Scientist: The target is a response regulator from Methanoregulaceae, possibly one domain of it.

Target: MALILIVEDNETIADSLSFFVKNFARYNTLVANSAEVAYDTLRKGVIPDLIILDIRLPGMDGIDFLSKIHRDTRLKKIKVIIHSSLPVDKVREDLEKRNIFIHHILEKPSSPGDLIATIQEALKENRKE

Starting nanobody, numbered sequentially along the chain: QVQLQESGGGLVQSGGSLRLSCAASRNISIFFDTGWYRQAPGNQRELVASIISNGFTYYVDSVKGRFTISRDIAENTVYLQMNSLNPEDTAVYYCKGIRFREGRAYNYWGKGTQVTVSS

A model of the two together, with the target as the first chain:
């Protein structure tokens, strides 16, 4: 069964995401309230199938976090959905400046169906396309 | 294959109420998520409310307490009861259904219905 890591500093939003993923998509979830906690979790050997990432985080921002996991052979295969209050075009522009491509960007707020659809699409991604 | 048709829009005075209907041409229970979106001139289409196949409802903050989404499976219809309307609720309202089939998501949109709230 897939494991989803939710990286979100707003506890209410994190709890809502975890609730929807557990109860409607029926995946396991872990929550990290910062990029630092998320990275520490990965370093300790807890490797999720997918990360739902808020790029606007206090401390280490989400783009710096993505750069770190992209450079690690064990971690770069983890699928990522960005969950952002920023327009998709702006998010893609900021990522492109860092030579990062994330296929799945979900704009806040989104319906539960859109969230689950995006998770299912990301989990079906084949690394060897 | 499945068509969604909105009705019930119109002109209403500030403080008034409207009830929108979204009729599906076939069994509405094929949708995991049925929701209402709205688009005012010059703005992006935004989520208003959704109802999930098990009856769970979700509302954006700007409409909580004023709008109620519901459905009637026997009539293949989803409703949006809009109370305490104000001019900022003026928009074209769209119904959207999301169907999951064989691990894929399929989106269905209605044509929209105009809601105009006068001062």
């Amino acid at each position: 069964m897939a494991l989803i890591l939710i990286v979100e500093d707003n506890e209410t939003i994190a709890d809502s995401l975890s609730f929807f993923v557990k109860n409607f998509a029926r995946y396991n979830t872990l929550v990290a309230n910062s990029a630092e906690v998320a990275y520490d979790t990965l370093r300790k050997g807890v490797i999720p199938d997918l990360i739902i990432l808020d790029i606007r985080l206090p401390g280490m921002d989400g783009i710096d976090f993505l750069s770190k996991i992209h450079r690690d052979t064990r971690l770069k295969k983890i699928k990522v959905i960005i969950h952002s209050s920023l327009p998709v075009d702006k998010v893609r522009e900021d990522l492109e400046k860092r030579n990062i491509f994330i296929h799945h960007i979900l704009e806040k707020p989104s319906s539960p169906g859109d969230l689950i659809a995006t998770i299912q699409e990301a989990l079906k991604e084949n690394r060897k396309e | 294959q499945v068509q969604l048709q909105e009705s019930g829009g119109g002109l209403v005075q500030s403080g008034g109420s409207l009830r929108l209907s979204c009729a599906a041409s076939r069994n509405i229970s094929i949708f995991f998520d049925t929701g209402w979106y709205r688009q005012a001139p010059g703005n992006q289409r935004e989520l208003v409310a959704s109802i999930i196949s098990n009856g769970f409802t979700y509302y954006v903050d700007s409409v909580k307490g004023r709008f109620t989404i519901s459905r009637d499976i026997a009539e293949n219809t989803v409703y949006l009861q809009m109370n305490s309307l104000n001019p900022e609720d003026t928009a074209v309202y769209y119904c959207k259904g999301i169907r999951f089939r064989e691990g894929r998501a399929y989106n269905y949109w209605g044509k929209g219905t105009q809601v105009t709230v006068s001062s």

Colleague: All structures here are modeled, so every binding effect is a prediction rather than a measurement.

Scientist: The first mutant has D33Q in CDR1, with I98S and F100I in CDR3. Binder Asp33 hydrogen-bonds to target Ser111 and the Gly113 backbone, Ile98 touches target Gly113 and Asp114, and Phe100 covers target Ile116, Ala117 and Gln120. Should I expect a gain in binding?

Colleague: No, a large loss is predicted. No reliable pose emerges, and the three effects can't be separated. The starting design remains the template, meaning the best design so far, on which each mutant is built.

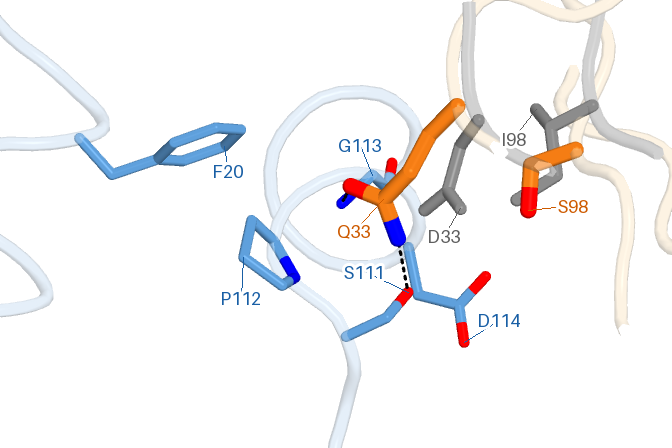
D33Q and I98S, with old side chains gray and new ones orange, near target Ser111, Gly113 and Asp114 in blue. Each close-up shows one of several predicted models, with close polar atoms joined by dashes; the text counts only contacts that most of the models share.

Scientist: In CDR2, Tyr58 rests on target Pro112. Which way does Y58Q move binding?

Colleague: Neither way appreciably, by prediction, so the template stays. Gln58 only grazes target Ser110 through Pro112, but binder Phe32 picks up Pro112, which may compensate.

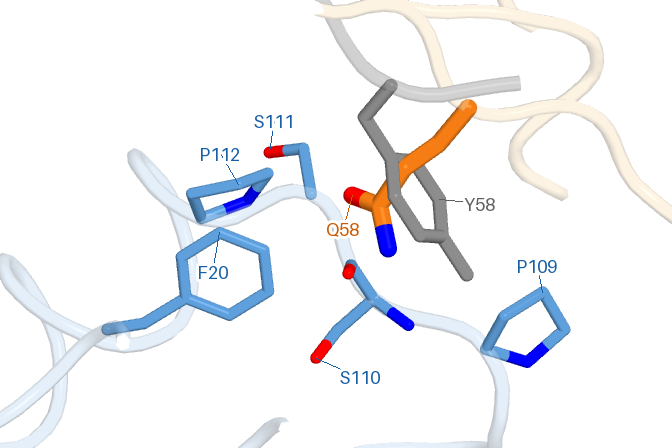
Y58Q beside target Ser110, Ser111 and Pro112.

Scientist: Take D33E, I52L and N107R. Asp33 bonds to target Ser111 and Gly113, CDR2's Ile52 touches target Pro112, and CDR3's Asn107 has no stable partner. Would binding be worse or better?

Colleague: Far better in the model, and this becomes the template. Glu33 keeps the hydrogen bonds, Leu52 adds target Phe24, and Arg107 forms salt bridges with target Asp114 and Glu121. Pairing with those acids plausibly helps, though no replacement is isolated.

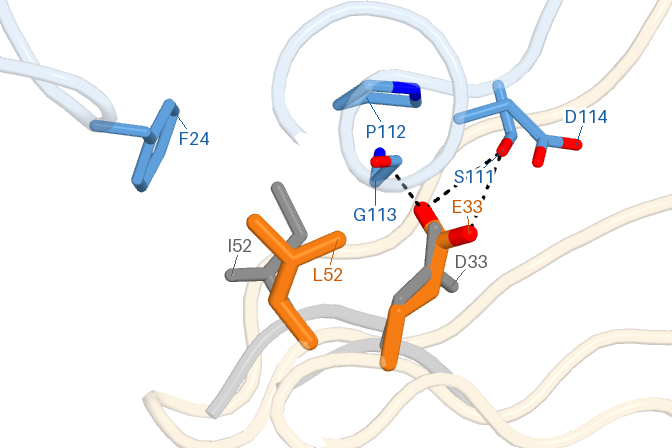
D33E and I52L near target Phe24 and Ser111 through Asp114.

Scientist: True or false: E33H, replacing the acid bonded to target Ser111 and Gly113, strengthens binding.

Colleague: False; predicted binding is much weaker, with no dependable pose. Histidine probably can't reproduce the carboxylate's hydrogen bonds at the start of this target helix. Glu33 stays.

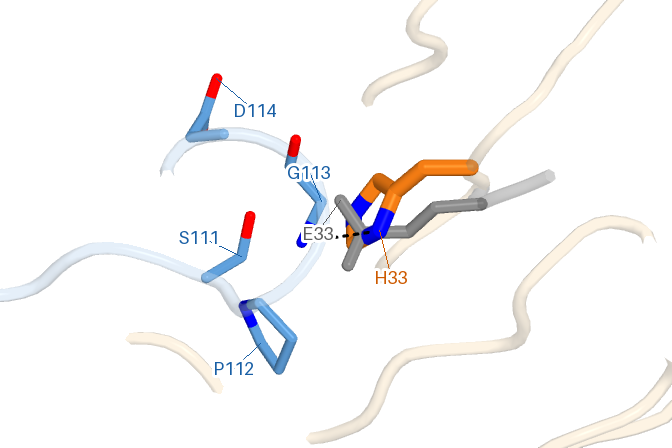
E33H beside target Ser111 and Gly113.

Scientist: Phe100 lies against target Ile116, Ala117 and Gln120. How does F100L fare against the template?

Colleague: About equally in the prediction, and it isn't kept. Leu100 retains only Ala117. Binder Ala105 gains a backbone hydrogen bond to target Glu121, while framework Tyr37 loses its bond to target Asp114, so the changes may cancel.

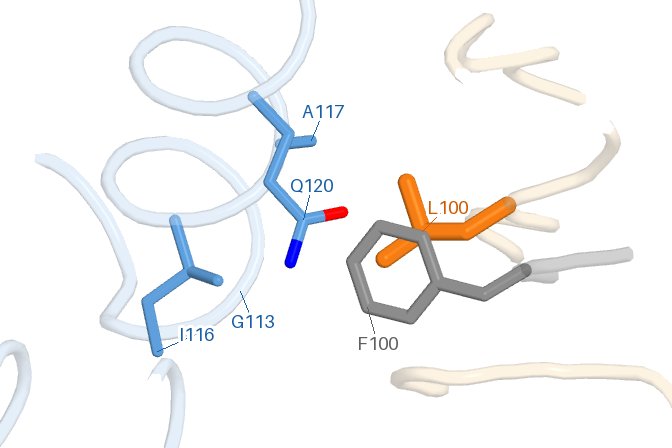
F100L near target Ile116, Ala117 and Gln120.

Scientist: I'm considering ordering E33Y, putting a ring where Glu33 bonds to target Ser111 and Gly113. Is it better or worse?

Colleague: Worse; computed binding drops sharply, with no clear pose, so Glu33 remains. Tyrosine can hydrogen-bond, but it is bulky and uncharged, and this site seems to prefer an acid.

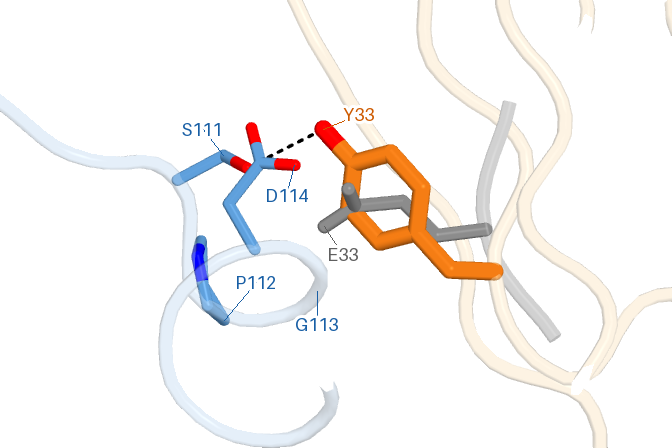
E33Y near target Ser111 through Asp114.

Scientist: Ile98 sits against target Gly113 and Asp114. Does I98E count as a gain?

Colleague: No, it is predicted to lose binding and is dropped. Glu98 still touches Asp114, but both it and binder Glu33 now lie near that negative charge, suggesting repulsion.

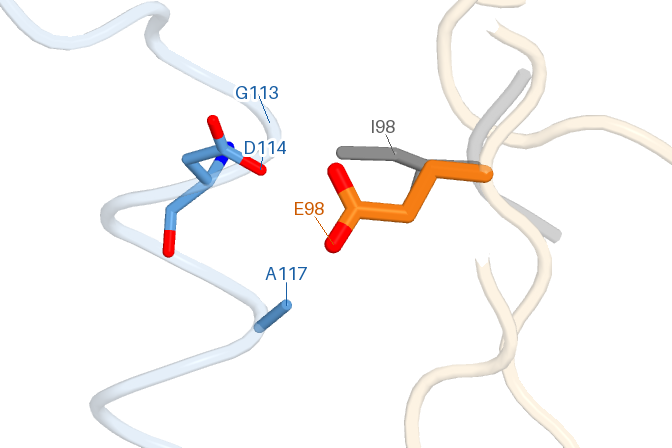
I98E beside target Gly113, Asp114 and Ala117.

Scientist: Tyr58 touches target Phe20 and Pro112, Ile98 meets target Gly113 and Asp114, and Arg107 pairs with target Asp114 and Glu121. In which direction do Y58F, I98V and R107L take binding?

Colleague: Steeply downward in the model, so the template stands. Phe58 keeps its contacts, Val98 merely brushes Gly113, and Leu107 has no lasting partner. The lost salt bridges are a likely contributor, though thinner packing may matter too.

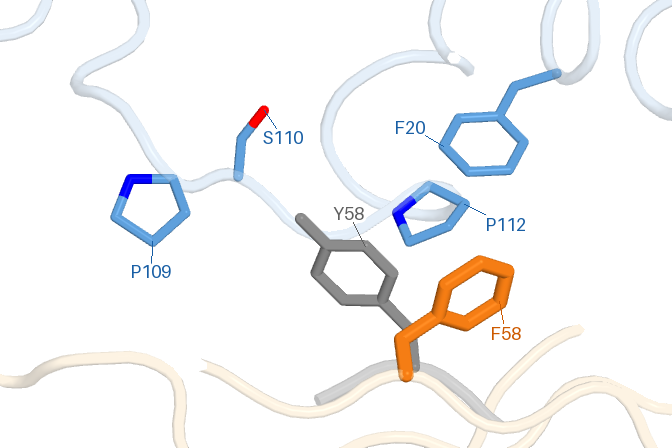
Y58F near target Phe20 and Pro112.

Scientist: CDR3's Arg104 hardly reaches target Lys124. Would R104P make binding worse or better?

Colleague: Neither, by prediction, and it isn't adopted. Pro104 only skims target Glu121. Neighboring binder residues lose some packing, but this position appears peripheral.

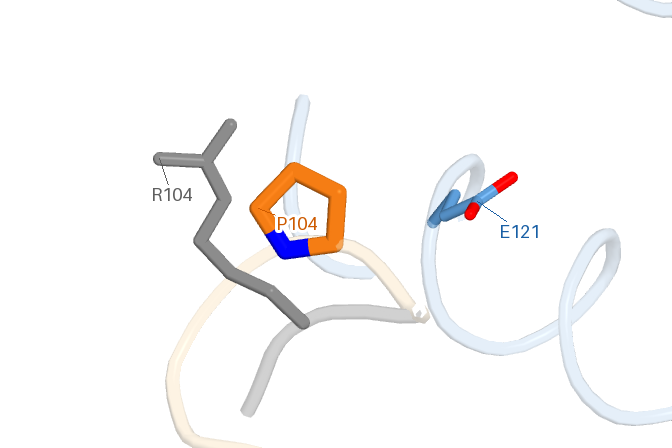
R104P near target Glu121, with the old binder overlaid on the new pose.

Scientist: CDR1's Phe32 touches target Phe24, Gly113 and Ile116; CDR2's Phe56 meets target Phe19, Phe20 and Phe24; CDR3's Ala105 touches target Ala117. True or false: F32Y, F56V and A105I together strengthen binding.

Colleague: True, predicted binding improves, making this the template. The pose shifts: Tyr32 lies on target Gly113 and Ala117, and Val56 scarcely reaches Phe24. Ile105 spans target Ala117, Thr118 and Glu121, with a backbone hydrogen bond to the last. Binder Glu33 adds a bond to the target's Asp114 backbone, and Tyr37 trades Asp114 for target Ser111 and Pro109. Together, these gains may outweigh the lost aromatic packing.

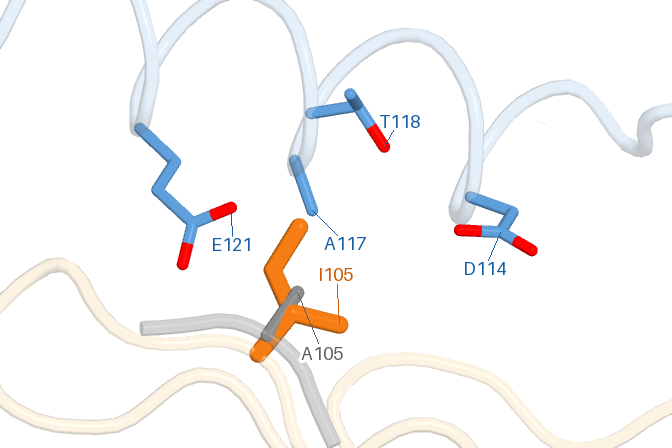
A105I near target Ala117, Thr118 and Glu121, with the old binder overlaid on the new pose.

Scientist: Phe100 now touches target Ala117 and Gln120. How does F100L fare on this template?

Colleague: It fares better in the prediction and is carried forward. Leu100 touches only Ala117, and binder Ile105 loses its backbone bond, so the contacts don't explain the gain. The same replacement is neutral on the earlier template, so context matters.

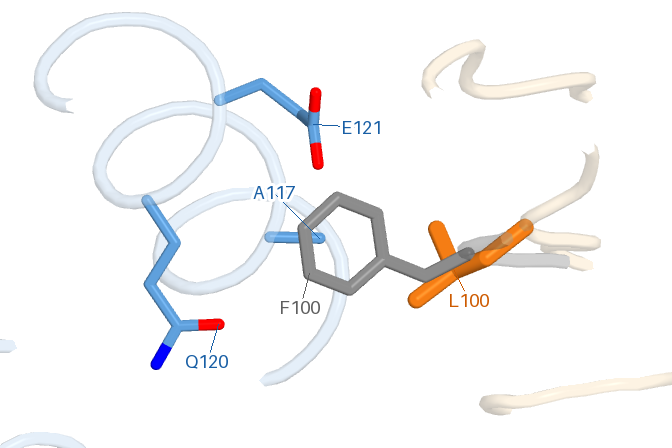
F100L beside target Ala117, Gln120 and Glu121.

Scientist: Ile98 leans on target Asp114. If I order I98Q, should I expect better or worse binding?

Colleague: Expect much worse, with no trustworthy pose, so Ile98 stays. Glutamine is uncharged, which suggests that avoiding repulsion isn't enough and the position needs hydrophobic packing.

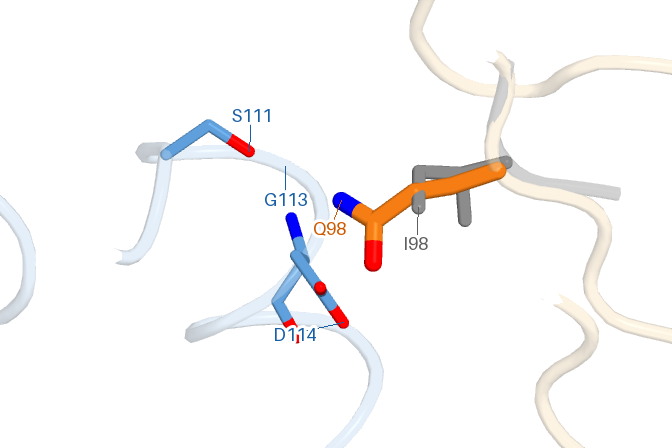
I98Q overlaid on the earlier pose, near target Gly113 and Asp114.

Scientist: Tyr58 now contacts target Phe19, Phe20, Phe24 and Pro112. Leu100 touches target Ala117, and CDR3's Gly103 grazes target Glu121. Is the Y58V, L100Y and G103R mutant a gain?

Colleague: No, it loses heavily in the model and is set aside. Val58 misses Phe19 and Phe20. Tyr100 adds contacts with target Gln120 and Glu121, while Arg103 makes only glancing ones. Losing the ring at 58 may cost more now that binder Phe56 is gone, though that isn't isolated.

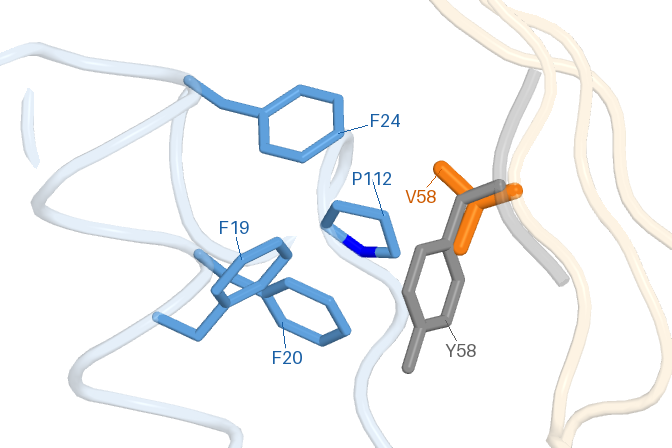
Y58V near target Phe19, Phe20, Phe24 and Pro112.

Scientist: Tyr58 and Gly103 have those same contacts, and Arg107 holds target Asp114 by a salt bridge and Thr118 by a hydrogen bond. Where do Y58F, G103A and R107P send binding?

Colleague: Far downward, as computed, without a settled pose, so the template holds. Proline removes the charge and may distort CDR3, but the other replacements could contribute.

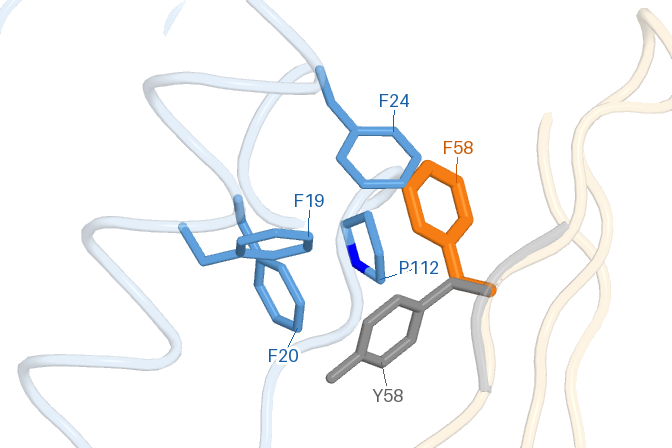
Y58F overlaid on the earlier pose, near target Phe19, Phe20 and Phe24.

Scientist: Leu52 touches target Phe24. Would reverting it with L52I be worse or better?

Colleague: Neither, the model suggests, so Leu52 stays. Ile52 touches target Phe24 and Gly113, and either hydrophobic shape seems adequate.

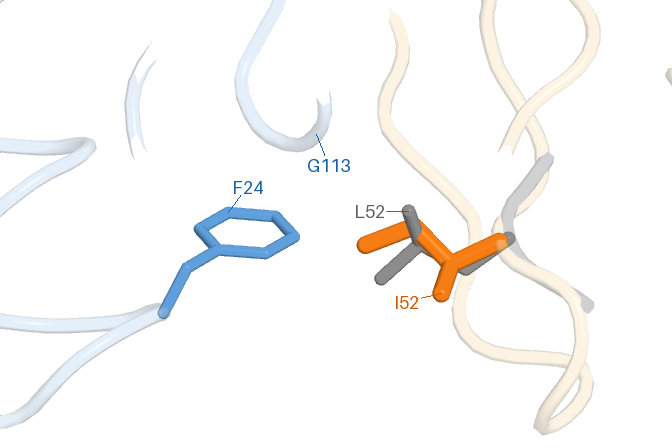
L52I beside target Phe24 and Gly113.

Scientist: Tyr32, Leu100 and Ile105 all touch target Ala117; Tyr32 also meets target Gly113, and Ile105 target Thr118 and Glu121. True or false: Y32F, L100K and I105V strengthen binding.

Colleague: False; predicted binding is essentially unchanged, and the template stays. Phe32 keeps both contacts, Lys100 adds a hydrogen bond to target Gln120, and Val105 loses Thr118 but gains a backbone bond to Glu121. All still cover Ala117, which may explain the tolerance.

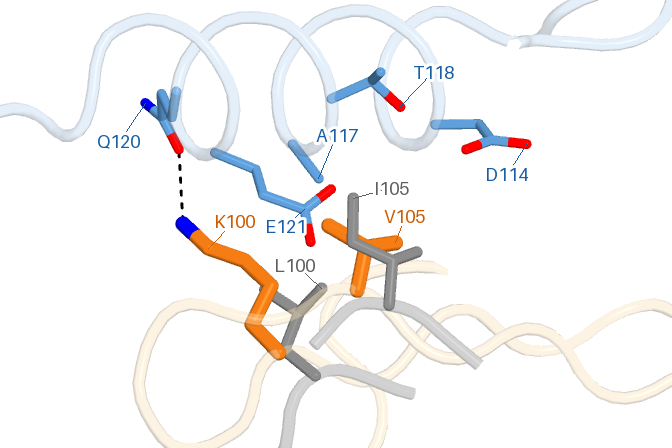
I105V and L100K near target Ala117, Gln120 and Glu121.

Scientist: Tyr32 covers target Gly113 and Ala117, CDR2's Ser50 brushes target Pro112, and Leu52 meets target Phe24. How do Y32S, S50G and L52A fare?

Colleague: Much worse, by prediction. None of the smaller residues holds a stable contact, and binder Tyr58 loses target Phe19 and Phe20. Shrinking all three probably removes packing that supports the wider interface.

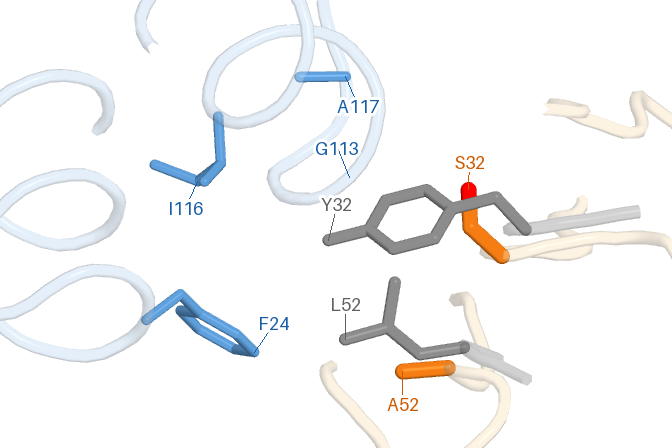
Y32S and L52A near target Phe24, Gly113 and Ala117.

Scientist: Which design is best overall?

Colleague: The template carrying F32Y, D33E, I52L, F56V, F100L, A105I and N107R. Its interface is confidently modeled, and it is predicted to bind far better than the start.

Its sequence is: QVQLQESGGGLVQSGGSLRLSCAASRNISIFYETGWYRQAPGNQRELVASILSNGVTYYVDSVKGRFTISRDIAENTVYLQMNSLNPEDTAVYYCKGIRLREGRIYRYWGKGTQVTVSS

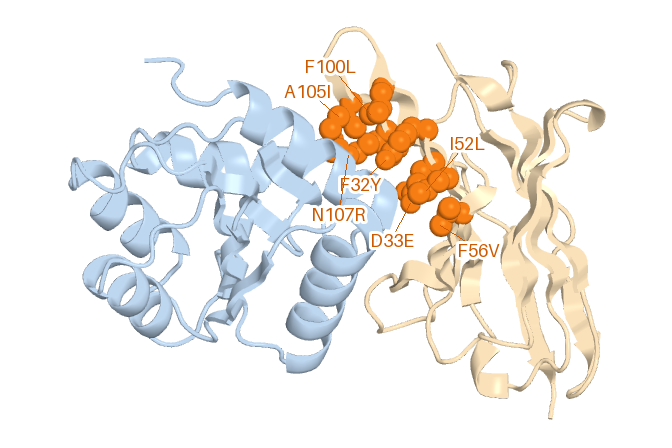
The final complex, with the target pale blue, the binder pale orange and side chains that differ from the start as orange spheres.

Scientist: What does this target want from a binder?

Colleague: The predictions favor an acid at binder position 33, bonding to target Ser111 and the backbone of Gly113 and Asp114. They favor positive charges, binder Lys96 and Arg107, paired with target Asp114, and hydrophobic Ile98 against it.

Around that center, they favor an aromatic ring on target Phe19, Phe20 and Phe24, supplied here by binder Tyr58, with leucine or isoleucine at 52. Binder positions 32, 100 and 105 cover target Ala117 and tolerate some variety.

They disfavor histidine or tyrosine at 33 and polar or acidic residues at 98. Judging only from combined replacements, they also argue against removing Arg107 or shrinking 32, 50 and 52 together.